# Side-chain substitutions in a minibinder against shikimate kinase

Target, shikimate kinase from an unclassified Lentimonas: MTTPSNLVLIGMPSCGKSTLGVLLAKHLTMSFMDTDLVIQAEVDMRLQEYQQSQGMAGFRALEERVLCSVECERTVIATGGSAVYYPAAMAHLKALGRVVFLDVSFEVVRARIGDLAERGVVFEPSMTFEELLSTRQSLYYQYADCVVDCGCKPLHELVHEVAGLMTSF

Starting minibinder, 70 residues: QRYYENFTLDDIREAYRSGDMKLYNELKMAYVKNEVKKQGMSEEKIEEVIDVAEKGSFEAVLEYFEFYRQ

Modelled complex:
């Protein structure tokens, strides 16, 4: 049985999954995929309009279905922050590759989300950002194969640290 | 193009929200080129952010400029 060839990045929105992921893919000579872009391409319309027409349940079903349909090799996969809500999707992603949680402090995520509020994050209307962060944090730890403390580390140090996780196994 | 020289961040976000991925990617790259002109960036960092823009989201580009500047 060959070792799974993909690297799956999970973490809060704005934790650097896509930024780090692109650099990791280049460093490892791998492909790069952002699943949020795949989901957007799937519907070919405004995601908010899709949610209005299909409801929250329809949007969640779409998101789960796209995540479960990912098939690739030697790819760094940056997931959306909500991927951990779908046990079937996470089981599929864990079968594809090693799941790495990019752990960034709540204070850093909160500041970055404020600057990027138009990301189209889907969550319960009554939920505060603090509640969203707390709920997702426990799920990230639950599904991670490895956790990387991003802290104040330079971007290239993070690239080498995470890349080392592929070669260590 | 001159259209790409006079756009806002909201124009990029609107392209994304509307599903116009061709325009989104064009504006995202134009944003990078404009920011590179404004900042004294090393050749290595310019190549990195172009790669981020080509493969990732606009949010990833913003993260590169704001969070991971070196």

The site includes the target's Ser14–Gly16 loop, the following helix bearing Thr19, Val22, Leu23 and Lys26, the Leu37–Arg46 stretch, and the regions around Arg112, Arg119 and Leu155. Initially, binder helix 3 lies against target Val22 and Leu23, helix 4 runs past Thr19 and both Arg112 and Arg119, and helix 1 and the next loop reach Gln40 and Arg46.

All structures are computed, and every statement about binding rests on prediction rather than measurement. Each trial alters the reference, meaning the best binder so far, and is compared with it.

## Helices 3 and 4 and the first loop

Trial 1 combines p.Glu63Asp, p.Phe67Leu and p.Tyr68His. Binder Glu63 touches target Ser14 and hydrogen-bonds to Thr19, Phe67 rests on target Arg112, and Tyr68 has no stable partner. Predicted affinity is essentially unchanged, and the reference stays. Asp63 forms a salt bridge with target Arg119, Leu67 only grazes the surface, and His68 meets target Leu155, so gains may offset losses.

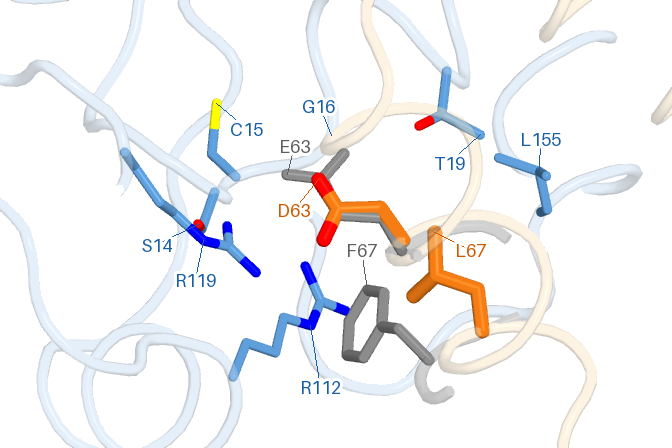
p.Glu63Asp and p.Phe67Leu near target Thr19, Arg112 and Arg119, with old side chains gray, new ones orange and target residues blue. Dashes in these pictures mark polar contacts in a single prediction; only those that persist from model to model count as bonds in the text.

Trial 2, p.Glu48Ile, replaces a glutamate lying against target Leu23. Predicted affinity decreases, and no reliable binding arrangement emerges. Isoleucine might seem a natural neighbor for leucine, so packing alone does not explain the result.

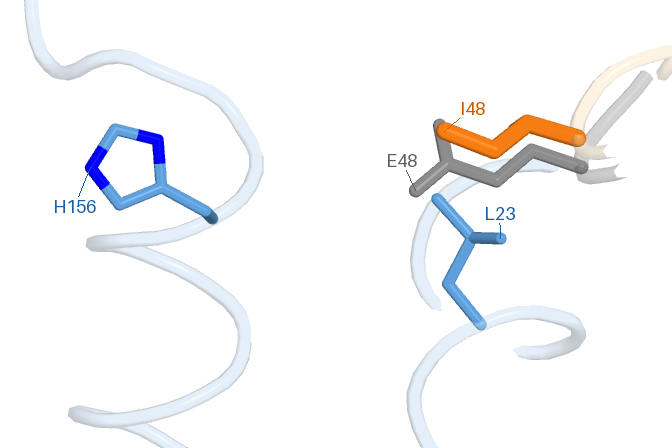
p.Glu48Ile beside target Leu23 and His156.

Trial 3 introduces p.Tyr16Trp, p.Met21Leu and p.Glu66Asp. Binder Tyr16 contacts target Gln40, Met21 brushes Leu37 and Gln40, and Glu66 makes no lasting contact. The combination is predicted to stabilize the complex and becomes the reference. Trp16 covers target Leu37 as well as Gln40, while Leu21 and Asp66 show little or no contact. The larger ring plausibly helps, although its contribution is not isolated.

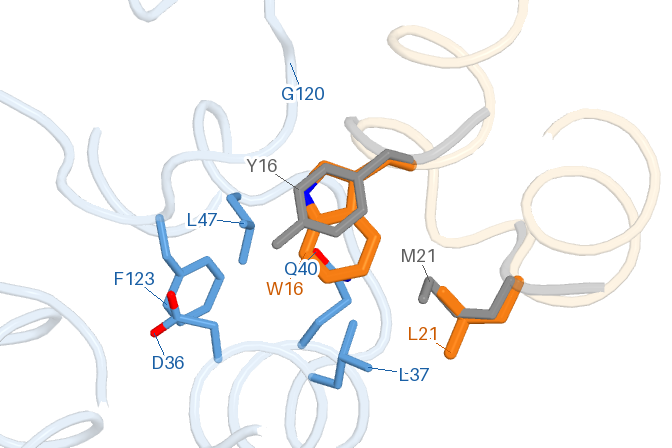
p.Tyr16Trp and p.Met21Leu near target Leu37 and Gln40.

In trial 4, p.Ile46Thr alters a helix 3 residue with no steady target contact. Predicted affinity increases, and the substitution is kept. Thr46 also stays clear of the target, while binder Arg69 approaches the similarly charged target Arg119. Neither observation accounts for the gain.

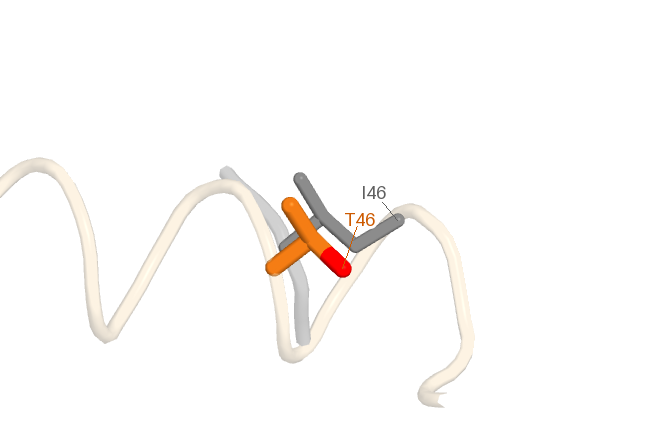
p.Ile46Thr, with no target residue close enough to be drawn.

## The face against target Ser18 to Lys26

Trial 5 brings together p.Ser18Asp, p.Val52Tyr and p.Asp66Gln. Binder Ser18 skims target Arg46 and Val52 sits on Val22; Asp66, in the current reference, contacts target Arg112 and Ile113 and forms a salt bridge with Arg119. The set is expected to reduce affinity sharply, and the binder has no dependable placement. Crowding by tyrosine and loss of the salt bridge are both possible causes.

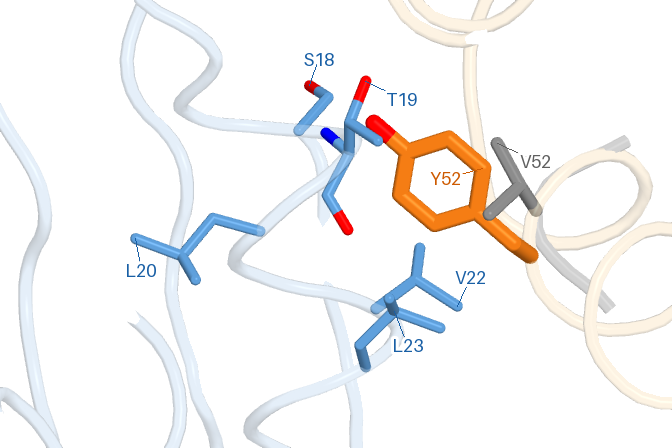
p.Val52Tyr near target Val22 and Leu23, overlaid on the reference pose.

Trial 6 tests p.Asp51Met, where the aspartate touches target Val22. This is predicted to destabilize the complex. Met51 reaches target Val22 and Lys26, but binder Leu62 loses its packing against target Arg119. A neutral chain probably suits the neighborhood of Lys26 less well than an acid does.

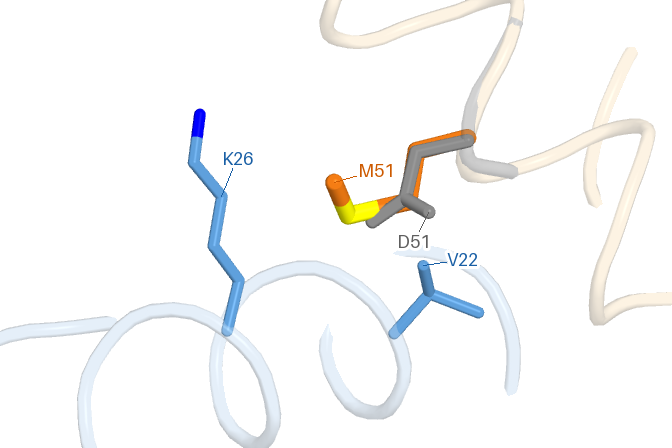
p.Asp51Met with target Val22 and Lys26.

Trial 7 makes p.Ala60Lys. The alanine nestles against target Ser18, and its backbone hydrogen-bonds to Thr19. Predicted affinity decreases steeply, with no convincing pose. Such a close backbone approach likely leaves too little room for a long, charged side chain.

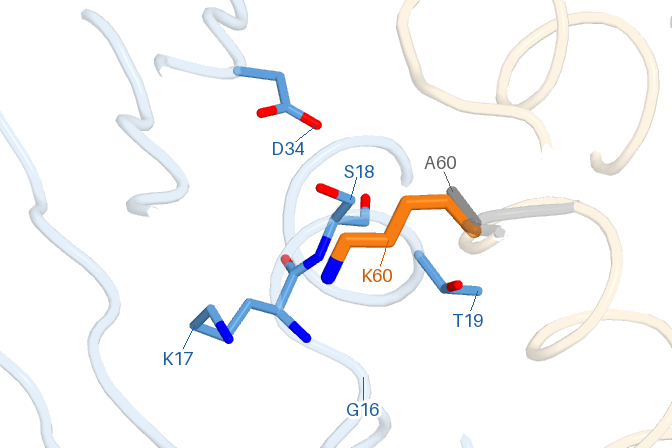
p.Ala60Lys near target Ser18 and Thr19, overlaid on the reference pose.

## Helices 1 and 2 and the connecting loops

In trial 8, p.Lys22Glu reverses a charge in helix 2, at a position without a regular target partner. It is expected to enhance affinity and is carried forward. Glu22 gains no contact either. A more negative binder may complement the site's arginines and lysines, but this is conjecture.

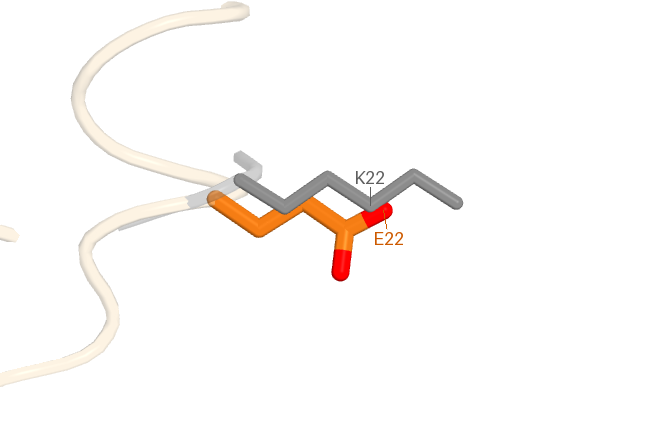
p.Lys22Glu, with no target residue within drawing range.

Trial 9 comprises p.Ile12Val, p.Ser18Pro and p.Ala30Ser. Only binder Ser18 engages the target, through a backbone hydrogen bond to Arg46. Predicted affinity increases, and all three enter the reference. Pro18 rests on target Asp44, and binder Trp16 exchanges target Leu37 for Asp44, Met45 and Arg46. Binder Leu21 leaves target Gln40, and Arg69 withdraws from target Arg119. Proline may stiffen the loop and seat the tryptophan, though the other substitutions could contribute.

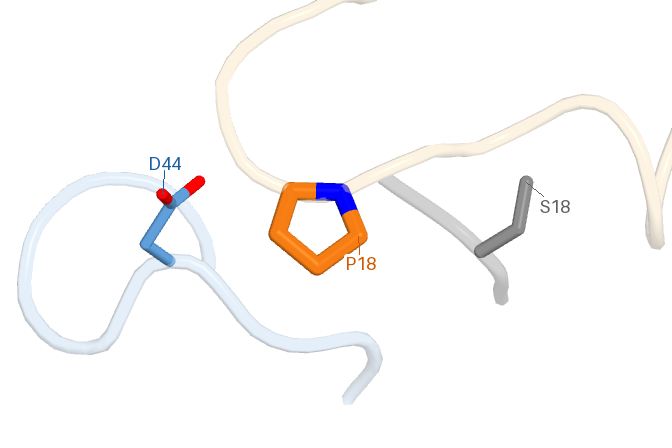
p.Ser18Pro beside target Asp44, with the earlier binder superimposed on the new pose.

Trial 10 applies p.Glu14Asn, p.Gly56Tyr and p.Glu63Asp. Binder Glu14 lightly touches target Arg46, Gly56 grazes Val22 and Leu37, and Glu63 retains its Ser14 and Thr19 contacts. The trio is predicted to destabilize the complex severely, leaving its geometry uncertain. Because Asp63 was tolerated in trial 1, albeit in different company, a bulky ring replacing a loop glycine is the likelier suspect.

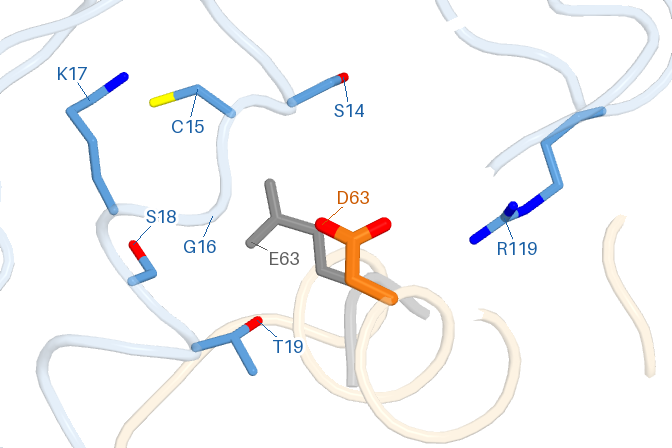
p.Glu63Asp near target Ser14, Thr19 and Arg119, overlaid on the reference pose.

## Contacts with target Arg119 and Gln40 to Arg46

Trial 11, p.Asp66Glu, lengthens the acid that lies on target Arg112 and Ile113 and pairs with Arg119. Predicted affinity decreases. Glu66 keeps the salt bridge but not the packing. Binder Glu63 and Tyr68 gain contacts, while Val52, Leu62 and Tyr64 lose those with target Val22, Arg119 and Leu23, respectively. The shorter aspartate apparently allows a closer fit.

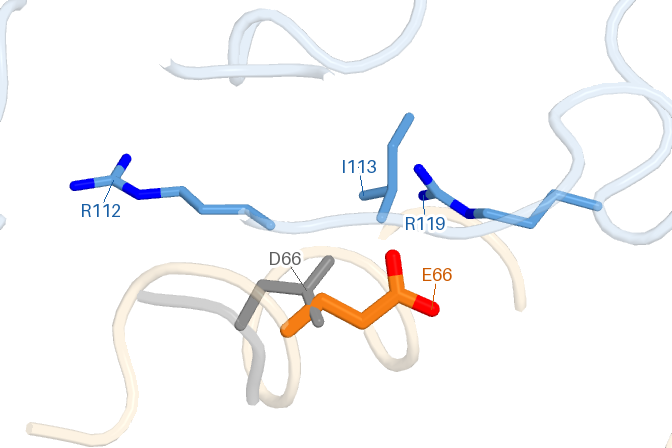
p.Asp66Glu with target Arg112, Ile113 and Arg119.

Trial 12, p.Trp16Ser, removes the ring spanning target Gln40, Asp44, Met45 and Arg46. A large reduction in affinity is expected. Ser16 scarcely reaches target Arg46, although binder Tyr24 now leans on it. The salt bridge from binder Asp51 to target Lys26 also disappears, as do the Val52 and Tyr64 contacts with target Leu23. The broad ring therefore seems to steady the wider interface.

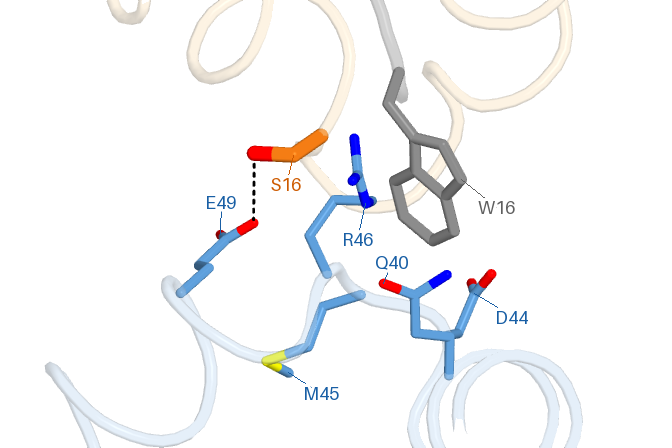
p.Trp16Ser facing target Gln40, Asp44, Met45 and Arg46.

## Helices 3 and 4 along the central surface

Trial 13 joins p.Leu62Asn, p.Glu63Asp and p.Phe67Gly. Binder Leu62 holds target Arg119 through packing and a backbone hydrogen bond, Glu63 bonds to Thr19, and Phe67 now contacts Gly16, Arg112, Leu155 and Leu158. Predicted affinity decreases greatly, and no clear pose is found. Losing nonpolar surface probably matters, and glycine may also weaken the helix.

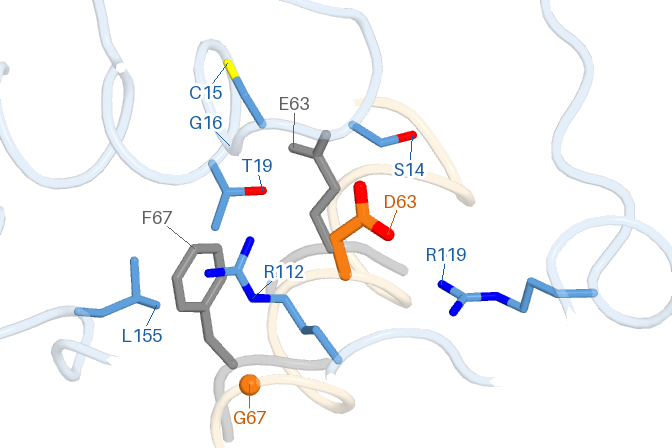
p.Glu63Asp and p.Phe67Gly near target Thr19, Arg112 and Leu155, overlaid on the reference pose.

Trial 14 examines p.Glu63Tyr alone, replacing the partner of target Ser14 and Thr19. It is predicted to destabilize the complex strongly. Tyr63 hydrogen-bonds to the backbone of target Cys15 and touches Gly16, Thr19 and Arg112, but the binder shifts. Despite new contacts elsewhere, binder Phe67 leaves target Leu155 and Leu158, and Asp51 loses its salt bridge. This loop typically binds phosphate, so it may prefer a slim acid to a ring.

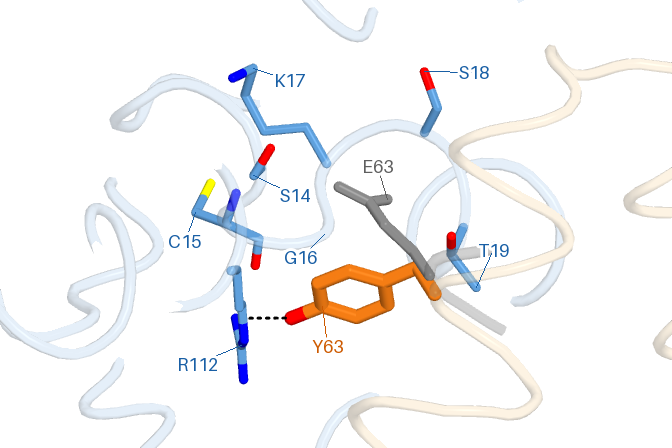
p.Glu63Tyr against target Ser14 to Thr19 and Arg112.

Trial 15 alters helix 3 with p.Glu48Leu, p.Asp51Asn and p.Val52Met. Binder Glu48 touches target Leu23, Asp51 forms a salt bridge with Lys26, and Val52 sits on Val22 and Leu23. Together they are expected to reduce affinity substantially, and the binder's position is unresolved. Removing both acids and enlarging the valine could each contribute.

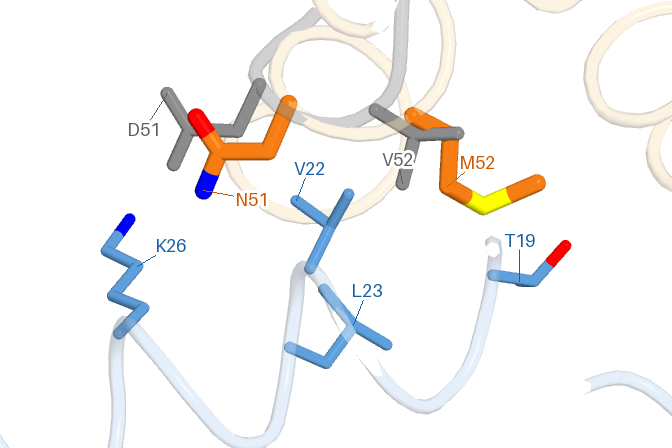
p.Val52Met and p.Asp51Asn near target Val22, Leu23 and Lys26, overlaid on the reference pose.

Trial 16 groups p.Glu63Tyr, p.Tyr64Gln and p.Phe67Leu. Binder Glu63 bonds to target Thr19, Tyr64 lies across Thr19, Leu23 and Leu155, and Phe67 reaches from Gly16 to Leu158. Predicted affinity decreases markedly, without a trustworthy pose. Tyr63 is already costly alone, so the effect of losing the neighboring rings cannot be separated.

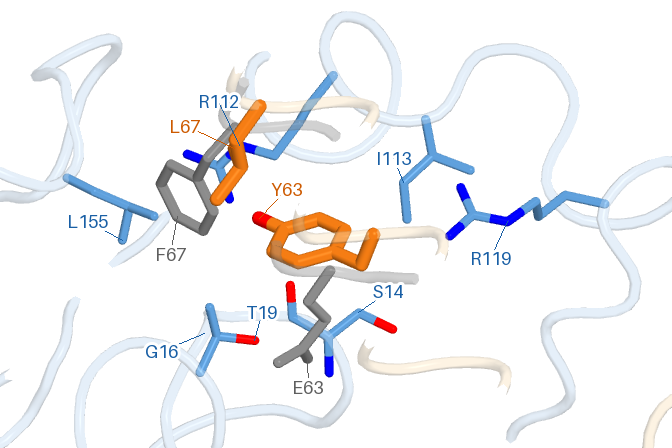
p.Glu63Tyr and p.Phe67Leu near target Thr19, Arg112 and Leu155, overlaid on the reference pose.

Trial 17 consists of p.Ser57Leu, p.Leu62His and p.Phe67Glu. Binder Ser57 brushes target Leu37, Leu62 engages Arg119, and Phe67 covers the patch containing Leu155 and Leu158. The variant is predicted to destabilize the complex considerably and has no well-defined placement. A charge against these leucines is plausibly unfavorable, though it is not tested alone.

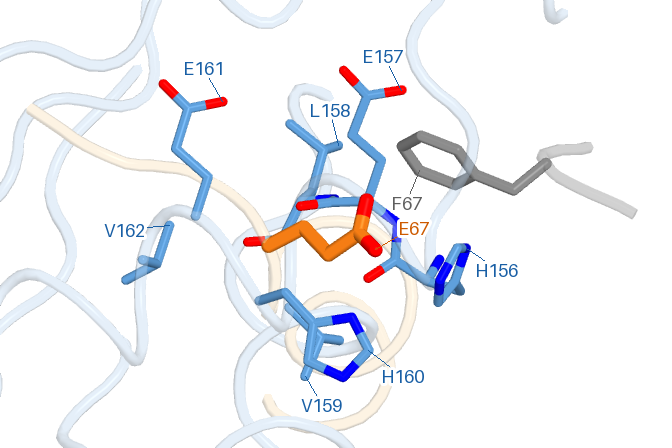
p.Phe67Glu with target His156 to Val162, overlaid on the reference pose.

Trial 18, p.Glu48Lys, reverses the charge of the residue touching target Leu23. A large drop in predicted affinity follows, with no credible arrangement. Since isoleucine is also unfavorable here, the negative charge may matter, with lysine additionally repelled by nearby target Lys26.

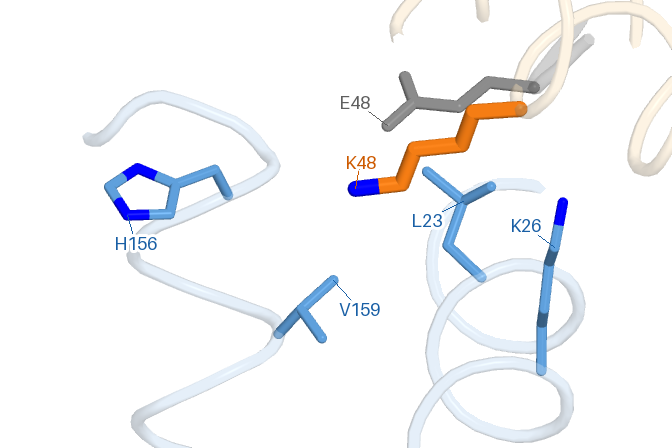
p.Glu48Lys near target Leu23, Lys26 and His156, overlaid on the reference pose.

## The interface as a whole

The best design is the reference from trial 9, carrying p.Ile12Val, p.Tyr16Trp, p.Ser18Pro, p.Met21Leu, p.Lys22Glu, p.Ala30Ser, p.Ile46Thr and p.Glu66Asp. Its interface is modelled with confidence, and its predicted affinity far exceeds that of the starting binder.

Final sequence: QRYYENFTLDDVREAWRPGDLELYNELKMSYVKNEVKKQGMSEEKTEEVIDVAEKGSFEAVLEYFDFYRQ

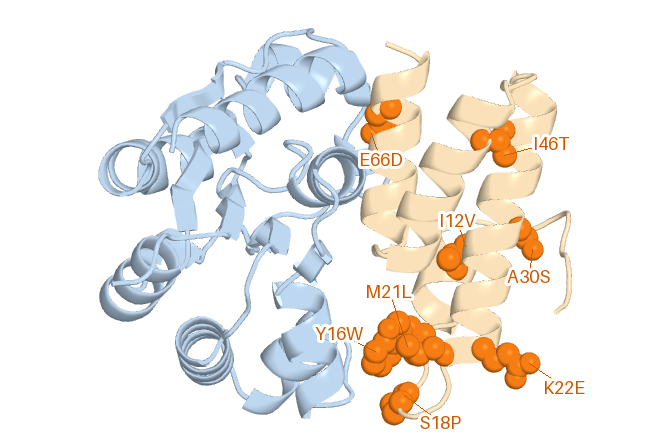
The final complex, with the target pale blue, the binder pale orange and side chains differing from the start as orange spheres.

The predictions favor a broad aromatic at binder position 16, against target Gln40 and Asp44–Arg46, and acids at positions 48, 51, 63 and 66. Glu48 lies by target Leu23, Asp51 pairs with Lys26, Glu63 bonds to Thr19, and Asp66 suits Arg119 better than glutamate does. Position 60 appears to need a small residue. Away from the interface, Thr46 and Glu22 are favored for unclear reasons.

Combined substitutions give weaker support for binder Pro18, for keeping Val52 and Gly56 compact, and for Leu62, Tyr64 and Phe67 as packing surfaces against target Arg119, Leu23, Leu155 and Leu158. The changes to avoid, by these predictions, are shrinking Trp16, adding bulk at 60 or 63, and removing the negative charge at 48 or 51.